# Designing a nanobody against a VOC domain-containing protein

The target is a bacterial VOC domain-containing protein.

Target sequence: MIHAIDHTAISVPDMEEAIDFYTKVLGFEIESESGWPKGAKRVDQLVGLEDSASKVVMLKLGETRIELFQYVSPTPNERDPDFRVCDHGITHFCLRVTGIKDEYARLATAGVQFNGPPVDVGTSICVYGRDPFGNVIELKQPKG

Starting nanobody, numbered sequentially along the chain: EVQLVESGGGLVQAGGSLRLSCVASGITIRFAKLAWYRQPPGNERDWVATIWGKKITSADSVKGRFTVSRDNAKNTLYLQMNSLEPEDTATYYCWDKARDIWGQGTLVTVSS

Folding the sequences together gives this model.
Amino acid sequence: MIHAIDHTAISVPDMEEAIDFYTKVLGFEIESESGWPKGAKRVDQLVGLEDSASKVVMLKLGETRIELFQYVSPTPNERDPDFRVCDHGITHFCLRVTGIKDEYARLATAGVQFNGPPVDVGTSICVYGRDPFGNVIELKQPKG
Amino acid sequence: EVQLVESGGGLVQAGGSLRLSCVASGITIRFAKLAWYRQPPGNERDWVATIWGKKITSADSVKGRFTVSRDNAKNTLYLQMNSLEPEDTATYYCWDKARDIWGQGTLVTVSS
């Protein structure tokens, strides 16, 4: 029986930069740090790679988790940091917020690239931005 | 309010070097997407280089000669220009893409 989404995973080019952004700017906390070296055949089978090696950090904010990977092997291909949210694939994740105007201003001052100011879409107020690697993050303030 | 202020332009002989600075205020540049552009006299602005996080990309015409760097403590973006040619003569601008904010520019003149 499936119960919930447990986490979203992000492959990042620089773990130190990713941790600093997700903890210091977004407010996530480190739940665990781990990883594996080359030769871990059980992990290779699990992730579907050959001779893999990665650093791993699990981040938590409330009930949600984001898992960060920095693969040492195999060498990752770069994803287009300007990919469009209309293109097929997982496009973004969403952070539920209160005080969305203040959060937008704070994150914009911290250098987050937003498409524009928050927009009232009826049931909520929303805005789309990107982390320093181009991954799309939505902020959402529900109405009521 | 976000402001970008370029400096370091001037007159230099062909083959010489200059280091341009772009000091930012009202925004922390560490995670920002910033770019260098240049406008040759009588021409449109041309892209030179972009920095976002630790990722740097640059135009083919300046690869190997121009280097982009950043000092987070000083909130300053740099453009180190080496092996300058007369064709590099332009007003150089830094740009914050997300806010569509340009600096005032700094003039670089390369004489032969």

All structures and binding effects here are computational predictions, with no experimental measurements behind them.

## The CDR2 and CDR3 side of the interface

What happens when the starting nanobody takes T28D, K54R and S58Y together? In CDR1, T28 makes a backbone hydrogen bond with target T109 and rests on A110. In CDR2, K54 lies against target D14 and E17, forming a salt bridge with D14, while S58 has no stable contact.

This mutant is predicted to bind more tightly and becomes the baseline, the best design so far. The pose shifts: R54 now lies on target P13, while D28 and Y58 make no lasting contact. Binder W52 gains a hydrogen bond to the target's G111 backbone, although binder K33 loses its salt bridge with D82. The new seating may explain the gain, but no single mutation can be credited.

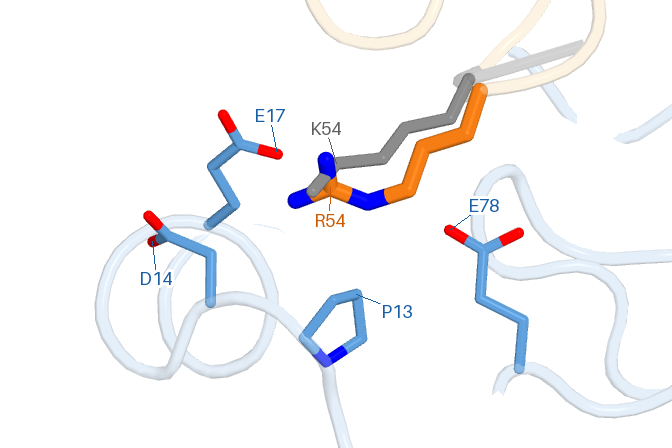
K54R near target P13, D14, E17 and E78, with the old binder laid onto the new pose; the old side chain is gray, the new one orange and the target's residues blue. Dashes in these pictures mark polar contacts in a single prediction; some don't hold up in repeat predictions, and the text doesn't count them.

How does A98K fare in CDR3, where the small alanine sits against target T109?

The predicted loss is large, and the baseline stays. No reliable pose emerges, so the lysine's contacts are unknown. A long, charged side chain may be hard to fit so close to the target.

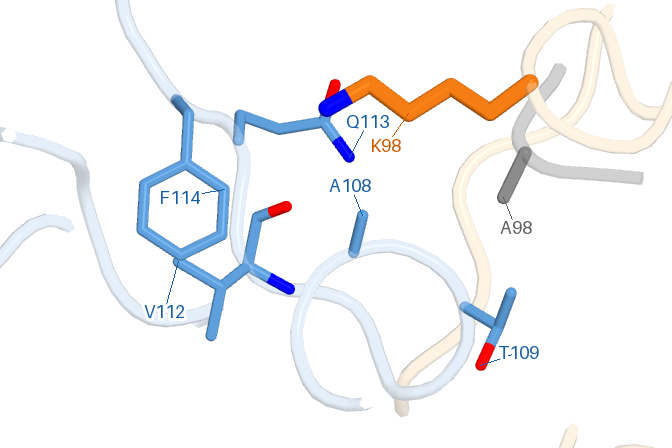
A98K, laid onto the earlier design's pose, near target A108, T109, V112 and Q113.

What do R54G, A98G and R99T do together? Binder R54 rests on target P13. In CDR3, A98 and R99 both lie against target T109, and R99 also hydrogen-bonds to its backbone.

Predicted binding is essentially unchanged, and the mutations are not kept. G54 has no stable contact, G98 only grazes target A108 and Q113, and T99 still meets T109. Binder I27 also settles on T109, while W52 loses its hydrogen bond to target G111. Gains and losses may be cancelling.

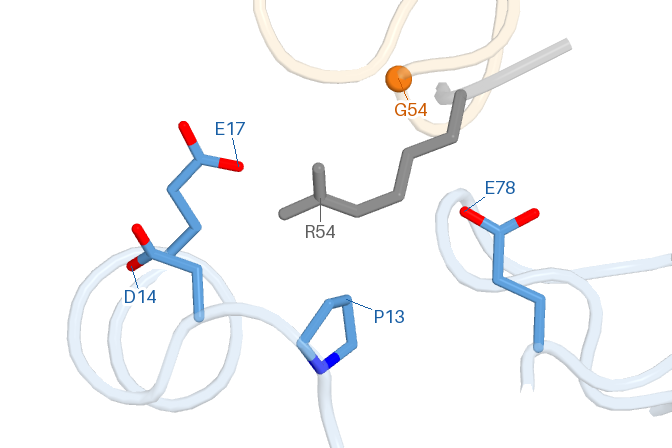
R54G with target P13, D14, E17 and E78.

And what does R54G do alone, removing the side chain that lies on target P13?

This mutant is predicted to bind far more weakly and is dropped. Its placement on the target is uncertain. The arginine probably helps hold CDR2 beside the acidic patch around P13, and the CDR3 mutations in the previous mutant may have compensated for its absence.

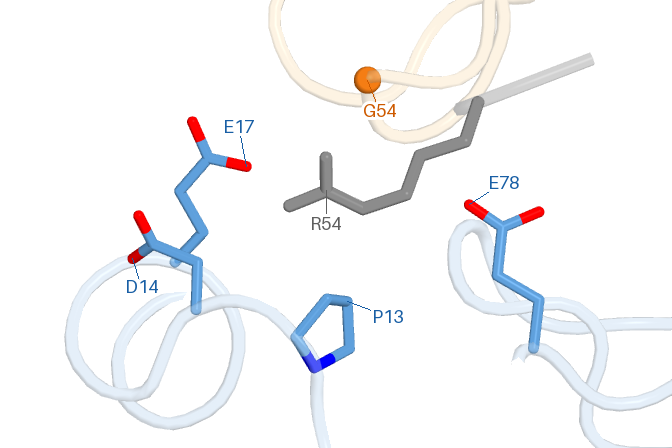
The single mutation R54G near target P13, D14 and E17.

## Contacts across the binding loops

What follows from combining F31Y, R54K and K55L? In CDR1, F31 nestles against target E17, F21 and P132. In CDR2, R54 touches target P13 and K55 forms a salt bridge with D82.

Predicted binding is sharply reduced, so the baseline stands. The complex cannot be modelled with confidence. A hydroxyl in a largely nonpolar site or the missing charge at 55 could be responsible, but the effects cannot be separated.

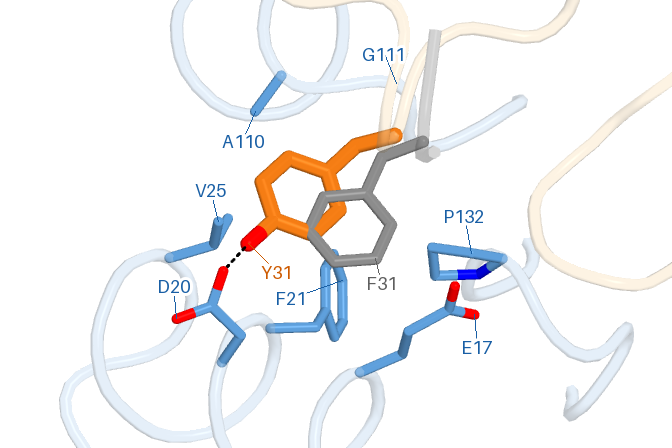
F31Y among target E17, D20, F21, V25 and P132.

What is the effect of R99I, given that the arginine leans on target T109 and hydrogen-bonds to its backbone?

The result is a predicted gain, and I99 joins the baseline. The isoleucine gives up the hydrogen bond but covers both target A108 and T109. Elsewhere, binder N72 loses a hydrogen bond to target E17. A branched, nonpolar side chain probably suits the methyl groups of this helical patch better than a flexible, charged one.

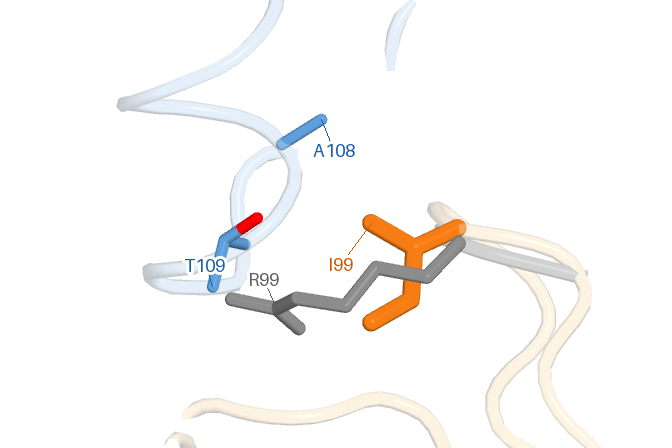
R99I beside target A108 and T109, with the old binder laid onto the new pose.

## CDR1 and the neighbouring loops

How does R30K compare with the new baseline? The CDR1 arginine lies along target E17 and forms a salt bridge with D20.

Predicted binding is reduced, and R30 stays. Lysine preserves the salt bridge but no longer rests on E17. Binder F31 now touches target D20, and binder D28 comes near that same residue, bringing like charges together. Positive charge alone seems insufficient: arginine's broad, flat tip may be what lets it engage both acidic residues.

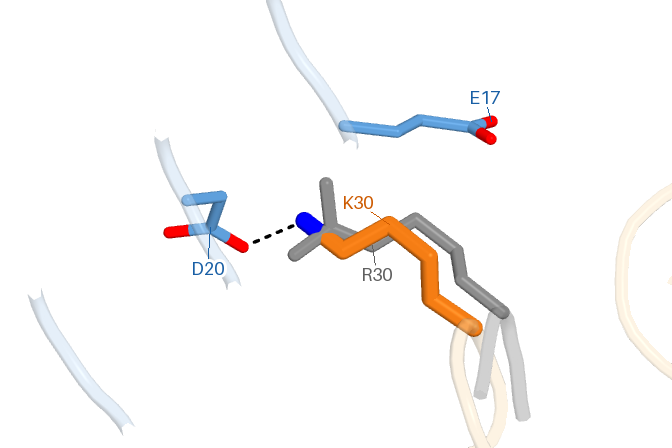
R30K facing target E17 and D20.

What about R30H, G53S and K55N together? Binder R30 engages target E17 and D20, while in CDR2, G53 just brushes target P132 and K55 lies on P81.

The mutant is predicted to bind much more weakly and is set aside. There is no dependable pose to inspect. Losing positive charge against an acidic surface is a plausible cause, though none of these mutations is tested alone.

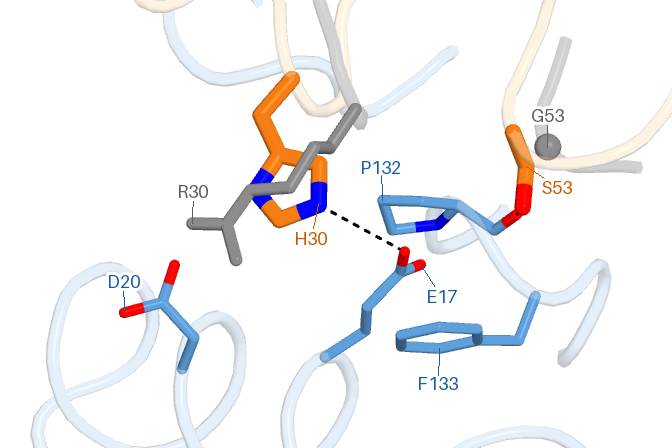
R30H and G53S near target E17, D20, P132 and F133.

What does I27Y do at the start of CDR1, where isoleucine rests against target T109?

It brings a large predicted loss, and I27 is retained. The tyrosine still touches T109, so the contacts do not explain the result.

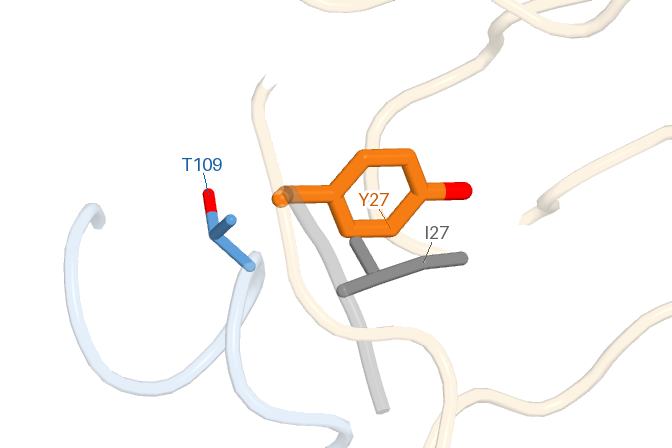
I27Y next to target T109.

How does the design respond to K97N, at a CDR3 lysine that only skims target Q113?

Predicted binding stays about level, and the baseline is kept. The asparagine forms a hydrogen bond with Q113, while binder R54 loses a salt bridge that it makes with target D14 in the baseline. These may offset each other, and an exposed hydrogen bond often adds little because water can serve the same groups.

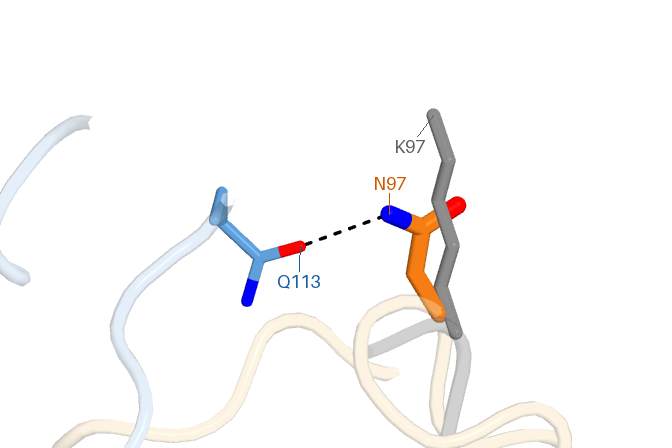
K97N next to target Q113.

What happens with F31W, which enlarges the ring lying against target E17, F21 and P132?

Predicted binding falls steeply, so F31 remains. Tryptophan keeps F21 and P132 and reaches target D20 and V25, but leaves E17. The larger ring probably has to sit differently in a site better matched to phenylalanine. Touching more of the target does not guarantee a better fit.

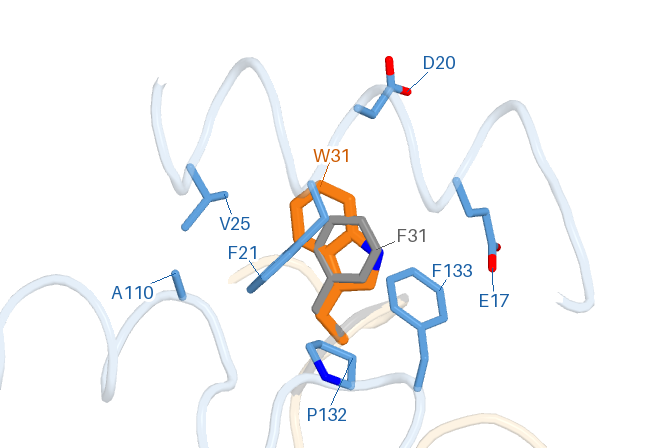
F31W among target E17, D20, F21, V25 and P132.

What comes of I27H, R54K and K55M together? Binder I27 touches target T109, and K55 touches P81. Binder R54 rests on target P13 and, in this baseline, forms salt bridges with D14 and E17.

A large loss is predicted, and none of the mutations is carried forward. The model finds no convincing arrangement of the two proteins. Position 27 has already proved sensitive, but the CDR2 mutations may contribute too.

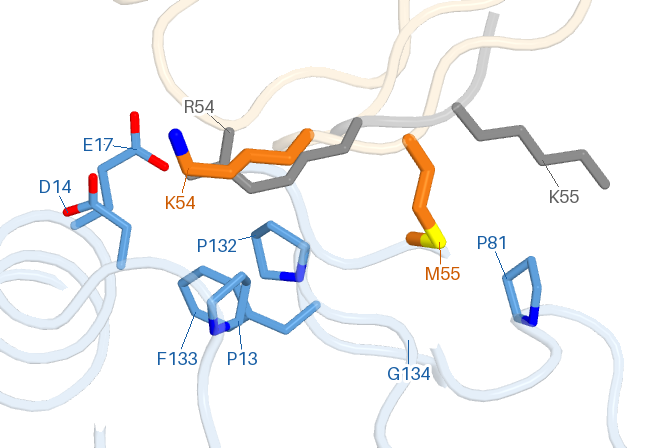
R54K and K55M near target P13, D14, E17 and P81.

What does R30N do, placing a short, neutral amide where arginine meets target E17 and D20?

This mutant is predicted to bind far more weakly, and the baseline holds. The asparagine hardly reaches E17 and makes no salt bridge with target D20, which binder F31 now touches. The loss exceeds that with lysine, suggesting that both charge and reach matter here.

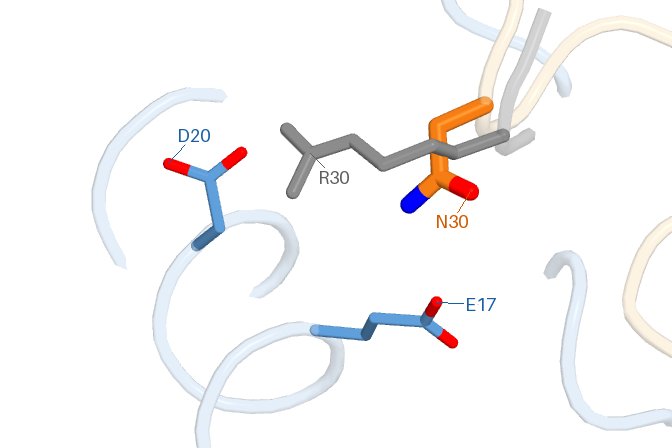
R30N facing target E17 and D20.

## W52 and its surroundings

What happens when Y58S restores the original serine at a CDR2 position with no stable target contact?

Predicted binding is about the same, and Y58 stays in the baseline. The serine does not engage the target either. This suggests that the first mutant's predicted gain owed little to S58Y.

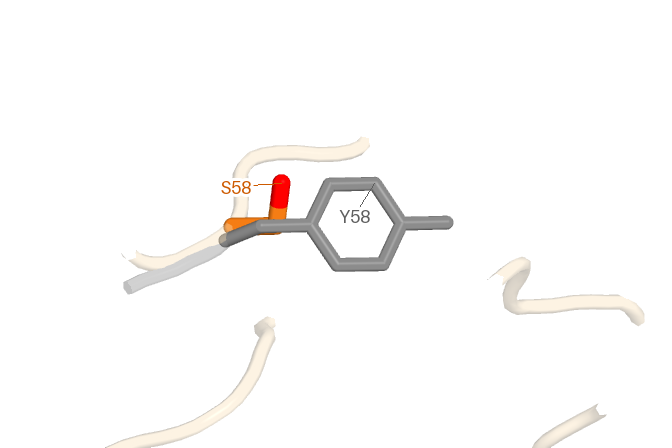
Y58S, with no target residue close enough to be drawn.

How does W52S fare? This CDR2 tryptophan spreads over target Q113, R130, D131 and P132 and hydrogen-bonds to the G111 backbone.

Predicted binding is greatly reduced, and W52 is kept. The serine makes no lasting contact at all. The indole probably acts as an anchor, supplying a broad surface and a hydrogen-bond donor at a reach that serine cannot match.

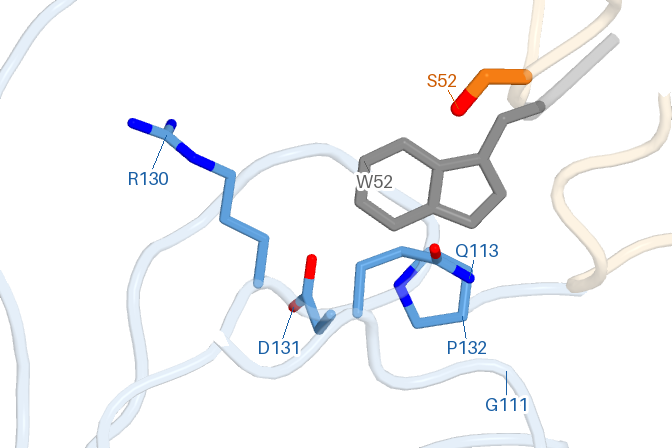
W52S with target G111, Q113, R130, D131 and P132.

What do G26D, A32Y and I99V do together? In CDR1, G26 lightly touches target T109 and A32 lightly touches G111. In CDR3, I99 covers target A108 and T109.

The combination gives a large predicted loss and is discarded. Its pose is too uncertain to interpret. Tyrosine may crowd the target's backbone at G111, but the added charge or the shorter side chain at 99 could also matter.

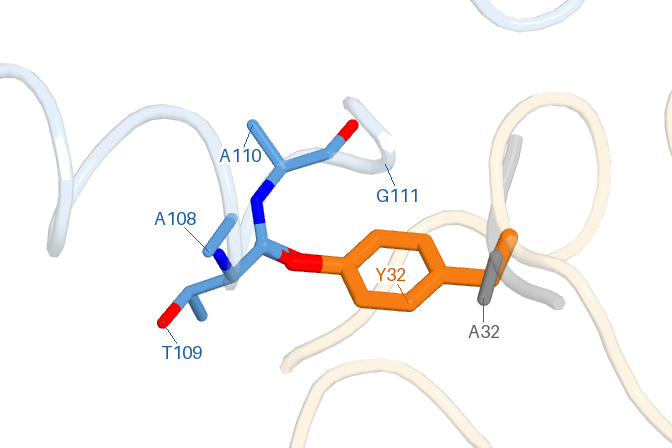
A32Y near target A108, T109, A110 and G111.

What is the effect of G53A, which adds a methyl group next to binder W52, where glycine just brushes target P132?

The mutant is predicted to bind more tightly and becomes the baseline. The alanine tucks against target P81 and F133. Its methyl probably fills a small nonpolar gap, and it may also stiffen the loop.

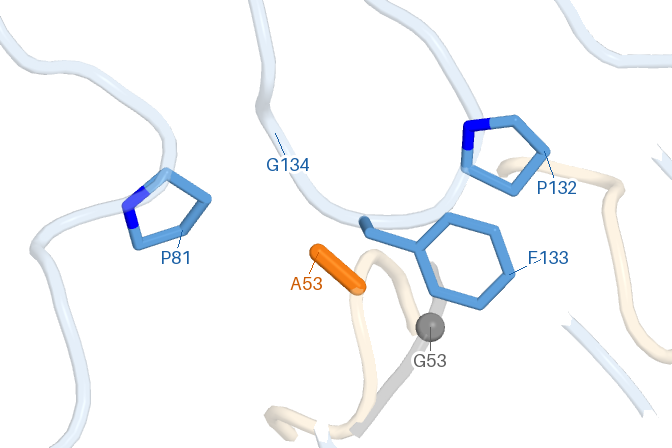
G53A among target P81, P132, F133 and G134.

## What this target wants from a binder

The best design overall carries T28D, G53A, K54R, S58Y and R99I. It has a confidently modelled interface and is predicted to bind far more tightly than the starting nanobody.

Final sequence: EVQLVESGGGLVQAGGSLRLSCVASGIDIRFAKLAWYRQPPGNERDWVATIWARKITYADSVKGRFTVSRDNAKNTLYLQMNSLEPEDTATYYCWDKAIDIWGQGTLVTVSS

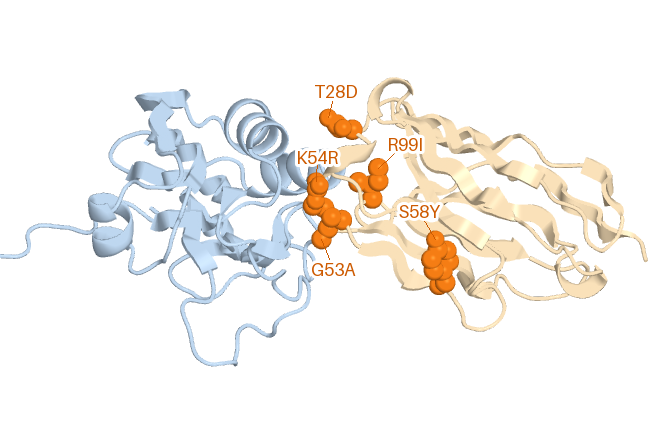
The whole final complex, with the target pale blue, the binder pale orange and the side chains that differ from the start as orange spheres.

The predictions favor an aromatic core. Binder F31 lies against target E17, F21 and P132, while binder W52 covers target P81, Q113, R130 and G134. Nonpolar side chains extend this interface: alanine at binder position 53 against target P81 and F133, and isoleucine at 99 against target A108 and T109.

On the target's acidic face, the predictions favor arginine. Binder R30 pairs with target D20 and lies along E17, and binder R54 pairs with E17 and rests on P13. Binder K33 and K55 also touch target Q113 and P81, respectively, though neither is tested alone. Positions 58 and 97 appear more tolerant of change.

The predictions argue against extra bulk at binder positions 27 and 31, lysine at 98, lysine or asparagine at 30, serine at 52, and glycine at 54 on its own. They favor keeping the aromatic anchors and arginines in place and adding modest nonpolar contacts around them.